Researcher: The target is N-alpha-acetyltransferase 30 from Strongyloidoidea.

Target sequence: MAITEIDLSDRIKILSLDTKDGEEYKYISNFSENILIEVQNIVSKYLSEPYSIYTYRYFLIKWPELCIACMKGNKLIGAIVCKEEIIETGRKEGYIGMLAVEPNYRGQGIGSKLVEKAIEKMRDNGCDEVTLETEVTNEGALALYTRFGFIKLQKLFRYYLNGVDAFRLKLFLTNPLKSGN

Starting minibinder: GLSSEELRELKKIIMKILNKSMEILLKALEENPEKSDEILKQMDKAFNAYQRAMAEVREQLNANR

Predicted complex (target, then binder):
Amino acid sequence: MAITEIDLSDRIKILSLDTKDGEEYKYISNFSENILIEVQNIVSKYLSEPYSIYTYRYFLIKWPELCIACMKGNKLIGAIVCKEEIIETGRKEGYIGMLAVEPNYRGQGIGSKLVEKAIEKMRDNGCDEVTLETEVTNEGALALYTRFGFIKLQKLFRYYLNGVDAFRLKLFLTNPLKSGN
Amino acid sequence: GLSSEELRELKKIIMKILNKSMEILLKALEENPEKSDEILKQMDKAFNAYQRAMAEVREQLNANR
Repeated sequence: MAITEIDLSDRIKILSLDTKDGEEYKYISNFSENILIEVQNIVSKYLSEPYSIYTYRYFLIKWPELCIACMKGNKLIGAIVCKEEIIETGRKEGYIGMLAVEPNYRGQGIGSKLVEKAIEKMRDNGCDEVTLETEVTNEGALALYTRFGFIKLQKLFRYYLNGVDAFRLKLFLTNPLKSGN
Repeated sequence: GLSSEELRELKKIIMKILNKSMEILLKALEENPEKSDEILKQMDKAFNAYQRAMAEVREQLNANR
């Protein structure tokens, strides 16, 4: 049985419309199960260690507004999947679990727009910081996150199964040294 | 202590456990929508346990440098 009673596709939210060279790109959150299947196809091709579709579905059920897709017509071009929670320090932490953009559409600001919208929502929800891991060799992702103000907190030795190190990156949205946590 | 290679194999196992747990819990959610709050709490627990286990592996990998 499908989980259609829980996956309410009429909850899709259009966040913005971009027009480029006469073509419209649509940014949406709360995306449907059908779009999630397309997300899995992208991540399986391009990420080192993607979660299973079941884990991405968990993100979509729990944090539908932090799961944002870029669509060109009916075609998925890119997606970001995030969560947020109160951590042991008392701060609220956003986490970027996945960011992927079709290679033919890279270099057009789509990844930056997806990150921007996710961070805006996390900030609106009261997040104090945003965290992620990425391969040290992923120069495009590192450049993107650095422009948003993420800093390298940690280098994780041979973190990925293919033996590549990771950087743990963090963006502070509120002052981490301020007392009152 | 575990070697870096053993720690990477442990990461595979931790990920497989998460993936299986989420599969089982999503099926339970489909079959028992009236218990959605309870099942979602179990999914939270599964993901949090995964994150804690991965954080431990990460610390040991850094210590092995």

Modeller: All structures and binding effects discussed here are computed, not measured in a laboratory.

Researcher: What does valine in place of the binder's Leu40 do? That second-helix leucine grazes target Ile61 and Lys62.

Modeller: The ranking hardly moves, so leucine stays. Valine rests against target Lys62, suggesting that either hydrophobic side chain serves.

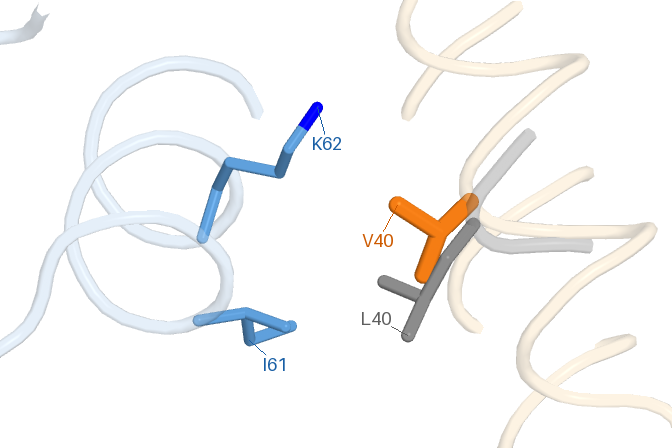
Valine (orange) in place of Leu40 (gray), with target Ile61 and Lys62 (blue). Each close-up shows one of several predicted models, with close polar atoms joined by dashes; only those that persist from model to model count as bonds in the text.

Researcher: And arginine in place of Glu30, with asparagine in place of Arg58? Glu30, on the first helix, has no lasting contact. Arg58, on the second, lies against target Leu156, near Arg168.

Modeller: This variant ranks higher and becomes the working design. Asn58 meets target Tyr159, while Arg30 sits near the like-charged target Arg57. Relieving repulsion with target Arg168 may help, but neither replacement can be credited alone.

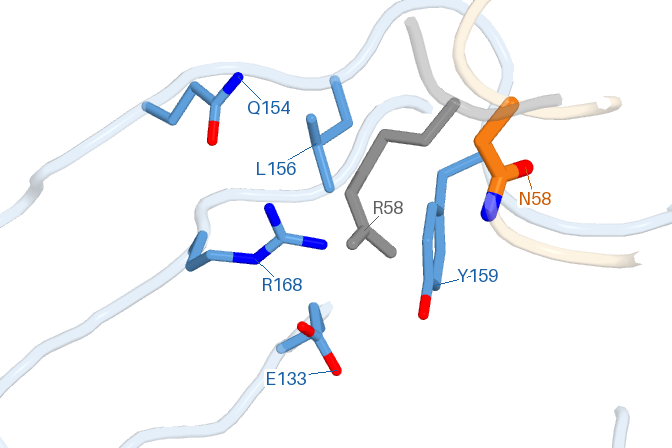
Asparagine in place of Arg58, with target Leu156, Tyr159 and Arg168.

Researcher: What about tyrosine in place of Lys12, plus phenylalanine in place of Asp44? Lys12 touches target Leu161; Asp44 hydrogen-bonds to target Tyr58 and forms a salt bridge with Lys62.

Modeller: Predicted binding weakens greatly, and no reliable pose emerges. Phenylalanine cannot make aspartate's polar contacts, a plausible cause, though the tyrosine may contribute.

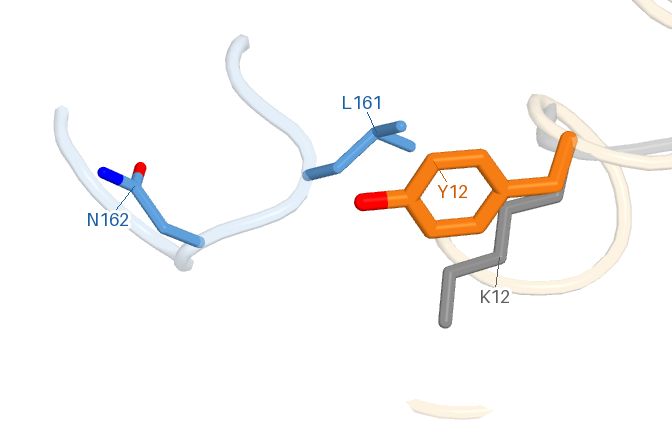
Tyrosine in place of Lys12, overlaid on the earlier pose beside target Leu161 and Asn162.

Researcher: Histidine in place of Met22, and isoleucine in place of Pro33? The methionine lies against target Tyr54 and Tyr58; the loop proline has no steady partner.

Modeller: That ranks far lower, with the binder's placement uncertain. Histidine may be too polar for those rings, or losing proline may disturb the turn between helices.

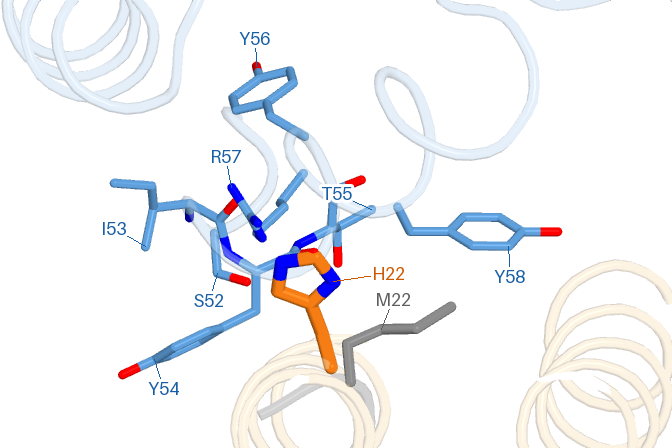
Histidine in place of Met22, overlaid on the earlier pose beside target Tyr54 and Tyr58.

Researcher: How about lysine in place of Tyr50, whose ring meets target Tyr51?

Modeller: It ranks lower. Lysine hydrogen-bonds to that tyrosine, and binder Met15 gains contact with it, but these apparently cannot replace ring-against-ring packing.

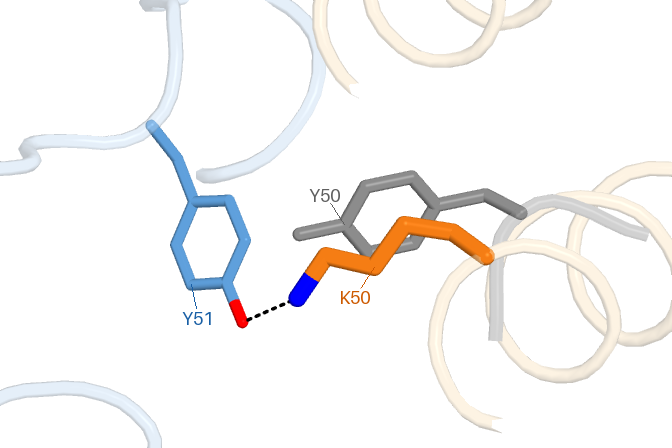
Lysine in place of Tyr50, with target Tyr51.

Researcher: And arginine in place of Phe47? This second-helix ring nestles among target Tyr51, Thr55, Tyr58, Phe59 and Lys83.

Modeller: The replacement is predicted to weaken binding sharply, leaving no dependable pose. That largely aromatic pocket probably cannot accommodate a charge, particularly beside a lysine.

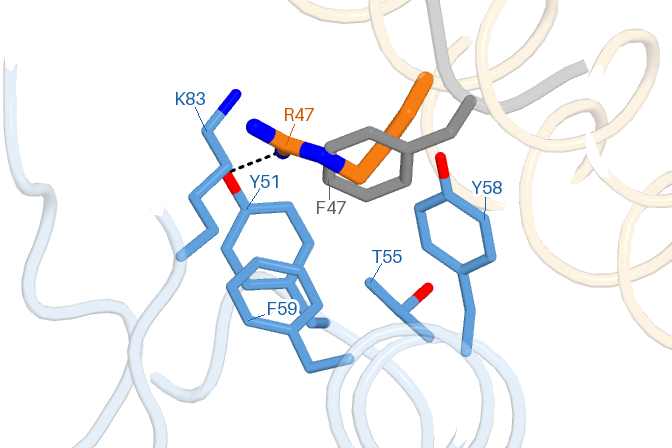
Arginine in place of Phe47, with target Tyr51, Thr55, Tyr58, Phe59 and Lys83.

Researcher: What happens with proline in place of Leu26, which touches target Tyr54 and Arg57?

Modeller: The variant ranks far lower and cannot be placed reliably. Proline lacks the backbone hydrogen needed for helical bonding, so it probably distorts the first helix.

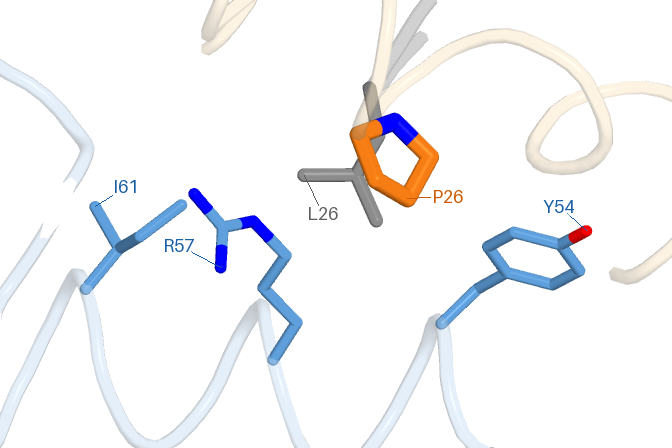
Proline in place of Leu26, overlaid on the earlier pose beside target Tyr54, Arg57 and Ile61.

Researcher: Aspartate in place of Arg8? This first-helix arginine touches target Leu161 and sits near another positive charge, target Arg158.

Modeller: Predicted binding is essentially unchanged, so arginine stays. Aspartate forms a salt bridge with target Arg158, and binder Lys11 gains a hydrogen bond to that residue's backbone. Losing the leucine contact may offset these gains.

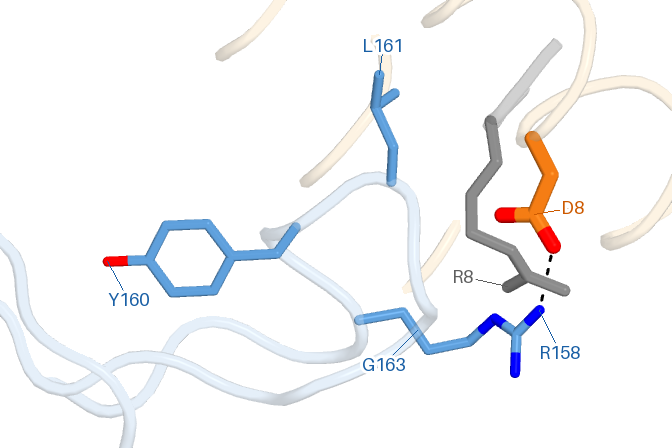
Aspartate in place of Arg8, with target Arg158 and Leu161.

Researcher: What of valine in place of Leu29, which leans on target Ile6?

Modeller: It ranks lower. Valine only brushes target Ile3, and seems too short to maintain the original hydrophobic contact.

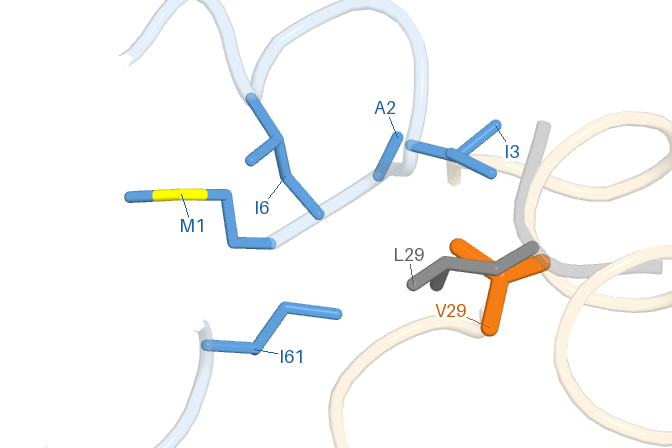
Valine in place of Leu29, with target Ile3 and Ile6.

Researcher: Glutamine in place of Met15, with glutamate in place of Asn62? Met15 skims target Glu49, Pro50 and Leu161; Asn62 hydrogen-bonds to the backbone of target Phe157.

Modeller: Together they rank far lower, without a trustworthy pose. Glutamine is more polar than methionine, and glutamate's side chain cannot donate a hydrogen bond as asparagine's can. Either could be responsible.

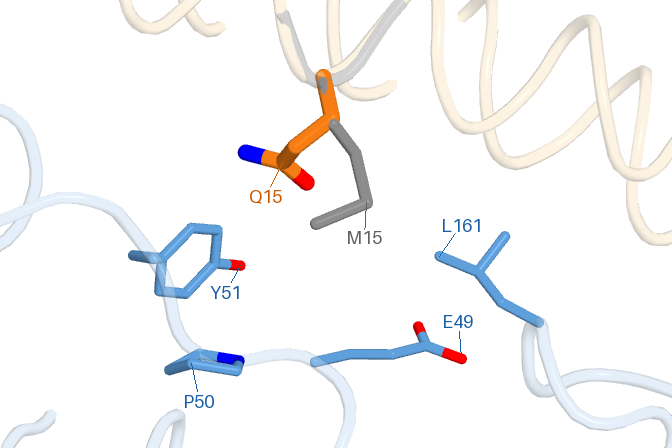
Glutamine in place of Met15, overlaid on the earlier pose beside target Glu49, Pro50, Tyr51 and Leu161.

Researcher: And methionine in place of Arg8, the arginine beside target Arg158 and Leu161?

Modeller: This is predicted to strengthen binding and joins the working design. Methionine lies against both residues. Binder Lys11 gains the same backbone bond as with aspartate, so the likely advantage is removing repulsion while supplying nonpolar contact.

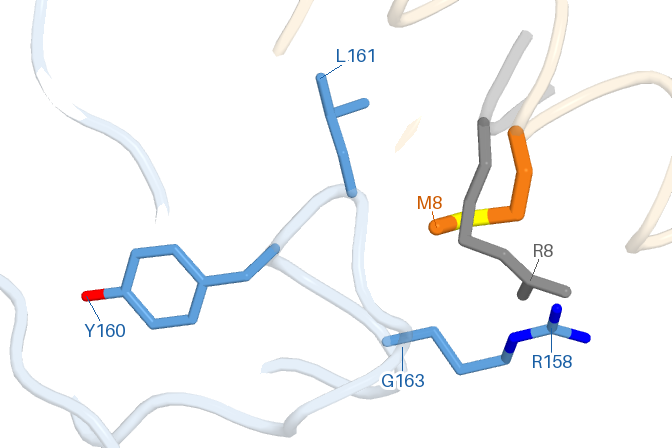
Methionine in place of Arg8, with target Arg158 and Leu161.

Researcher: How does valine in place of Leu18 fare? The leucine reaches from the first helix to target Tyr51.

Modeller: Predicted binding weakens. Valine makes no lasting contact, probably for lack of reach, and binder Met15 shifts from target Glu49 to Tyr51 without making up the loss.

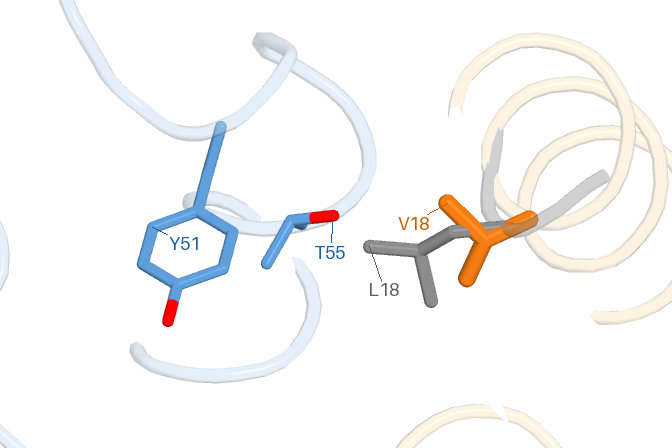
Valine in place of Leu18, with target Tyr51 and Thr55.

Researcher: Tyrosine in place of Asn48, which just brushes target Lys83 and Glu85?

Modeller: The variant ranks about level, so asparagine stays. The ring finds no steady partner, suggesting a peripheral position.

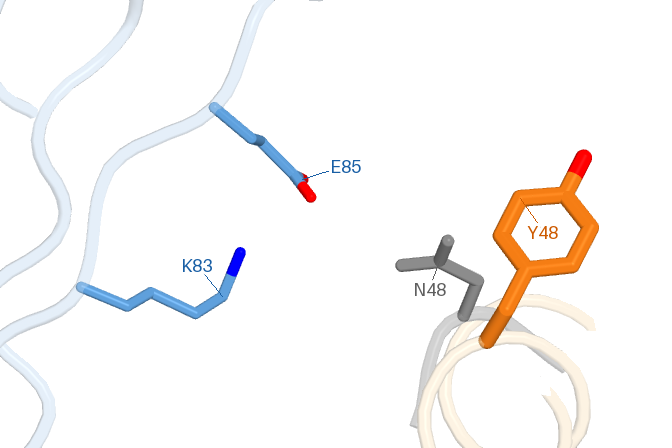
Tyrosine in place of Asn48, with target Lys83 and Glu85.

Researcher: What about glutamine in place of Tyr50, the ring against target Tyr51?

Modeller: It ranks below the working design. Glutamine scarcely reaches the target ring. Taken with the lysine variant, this suggests a preference for aromatic packing here.

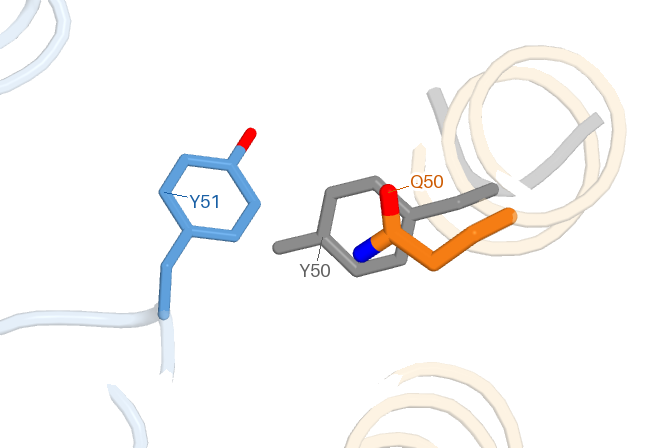
Glutamine in place of Tyr50, with target Tyr51.

Researcher: Glutamine in place of Leu40, plus arginine in place of Met43? In the working design, Leu40 rests on target Lys62, and Met43 on target Tyr58.

Modeller: Binding is predicted to weaken greatly, and no pose is convincing. Making two neighboring hydrophobic positions polar probably spoils this face of the second helix, though their effects cannot be separated.

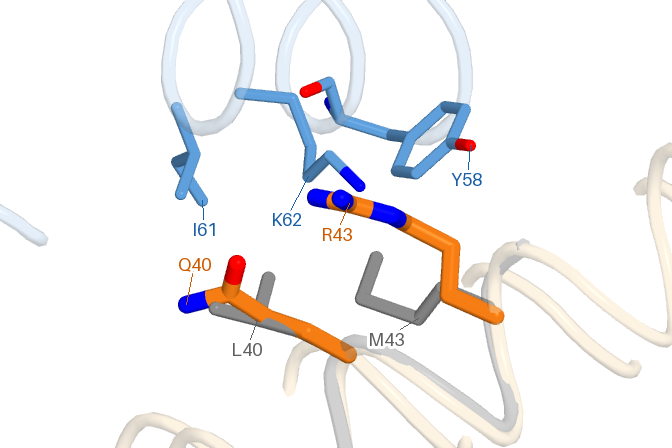
Glutamine in place of Leu40 and arginine in place of Met43, overlaid on the earlier pose beside target Tyr58, Ile61 and Lys62.

Researcher: And aspartate in place of Leu26, the leucine against target Tyr54 and Arg57?

Modeller: It ranks higher and is carried forward. Aspartate keeps both contacts and adds a salt bridge to the arginine, the likely source of the gain. Elsewhere, binder Leu40 gains contact with target Ile61, and binder Asn19 loses its hydrogen bond to target Ser52. Since leucine is dispensable here, proline's problem was probably the backbone.

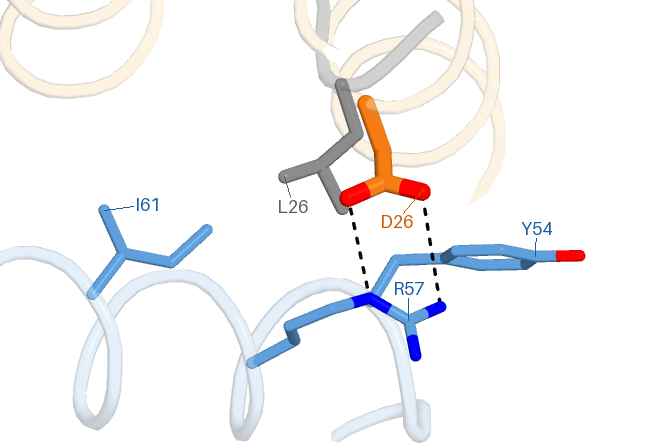
Aspartate in place of Leu26, with target Tyr54, Arg57 and Ile61.

Researcher: Which design ranks highest overall?

Modeller: That one, far above the start and with a confidently predicted interface. It has methionine in place of Arg8, aspartate in place of Leu26, arginine in place of Glu30 and asparagine in place of Arg58.

Final sequence: GLSSEELMELKKIIMKILNKSMEILDKALRENPEKSDEILKQMDKAFNAYQRAMAEVNEQLNANR

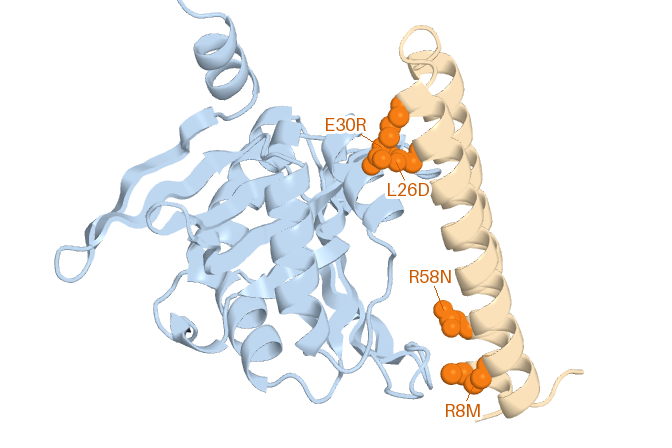
The final complex, with the target pale blue, the binder pale orange and the replaced side chains as orange spheres.

Researcher: So what does this target want from a binder?

Modeller: The predictions favor a hydrophobic center covering the target's tyrosines. Binder Phe47 fills the aromatic pocket, binder Leu18 and Tyr50 meet target Tyr51, and binder Met22 and Met43 meet target Tyr58, although those methionines change only in paired replacements. Leucine is also preferred to valine at binder position 29.

Around that center, they favor side chains suited to positive neighbors: binder Asp26 pairs with target Arg57, binder Asp44 with target Lys62, and binder Met8 lies along target Arg158. Binder Arg30 bridges to target Glu33 in the final model, and the neutral binder Asn58 touches target Tyr159, but these two are supported only as a pair. Binder Lys11 and Asn62 hydrogen-bond to the target backbone from Phe157 to Tyr159.

The predictions argue against proline within the first helix, charge in the aromatic pocket, shorter side chains at binder positions 18 and 29, and flexible polar ones at 50. A new salt bridge or hydrogen bond need not help when it comes at the cost of packing.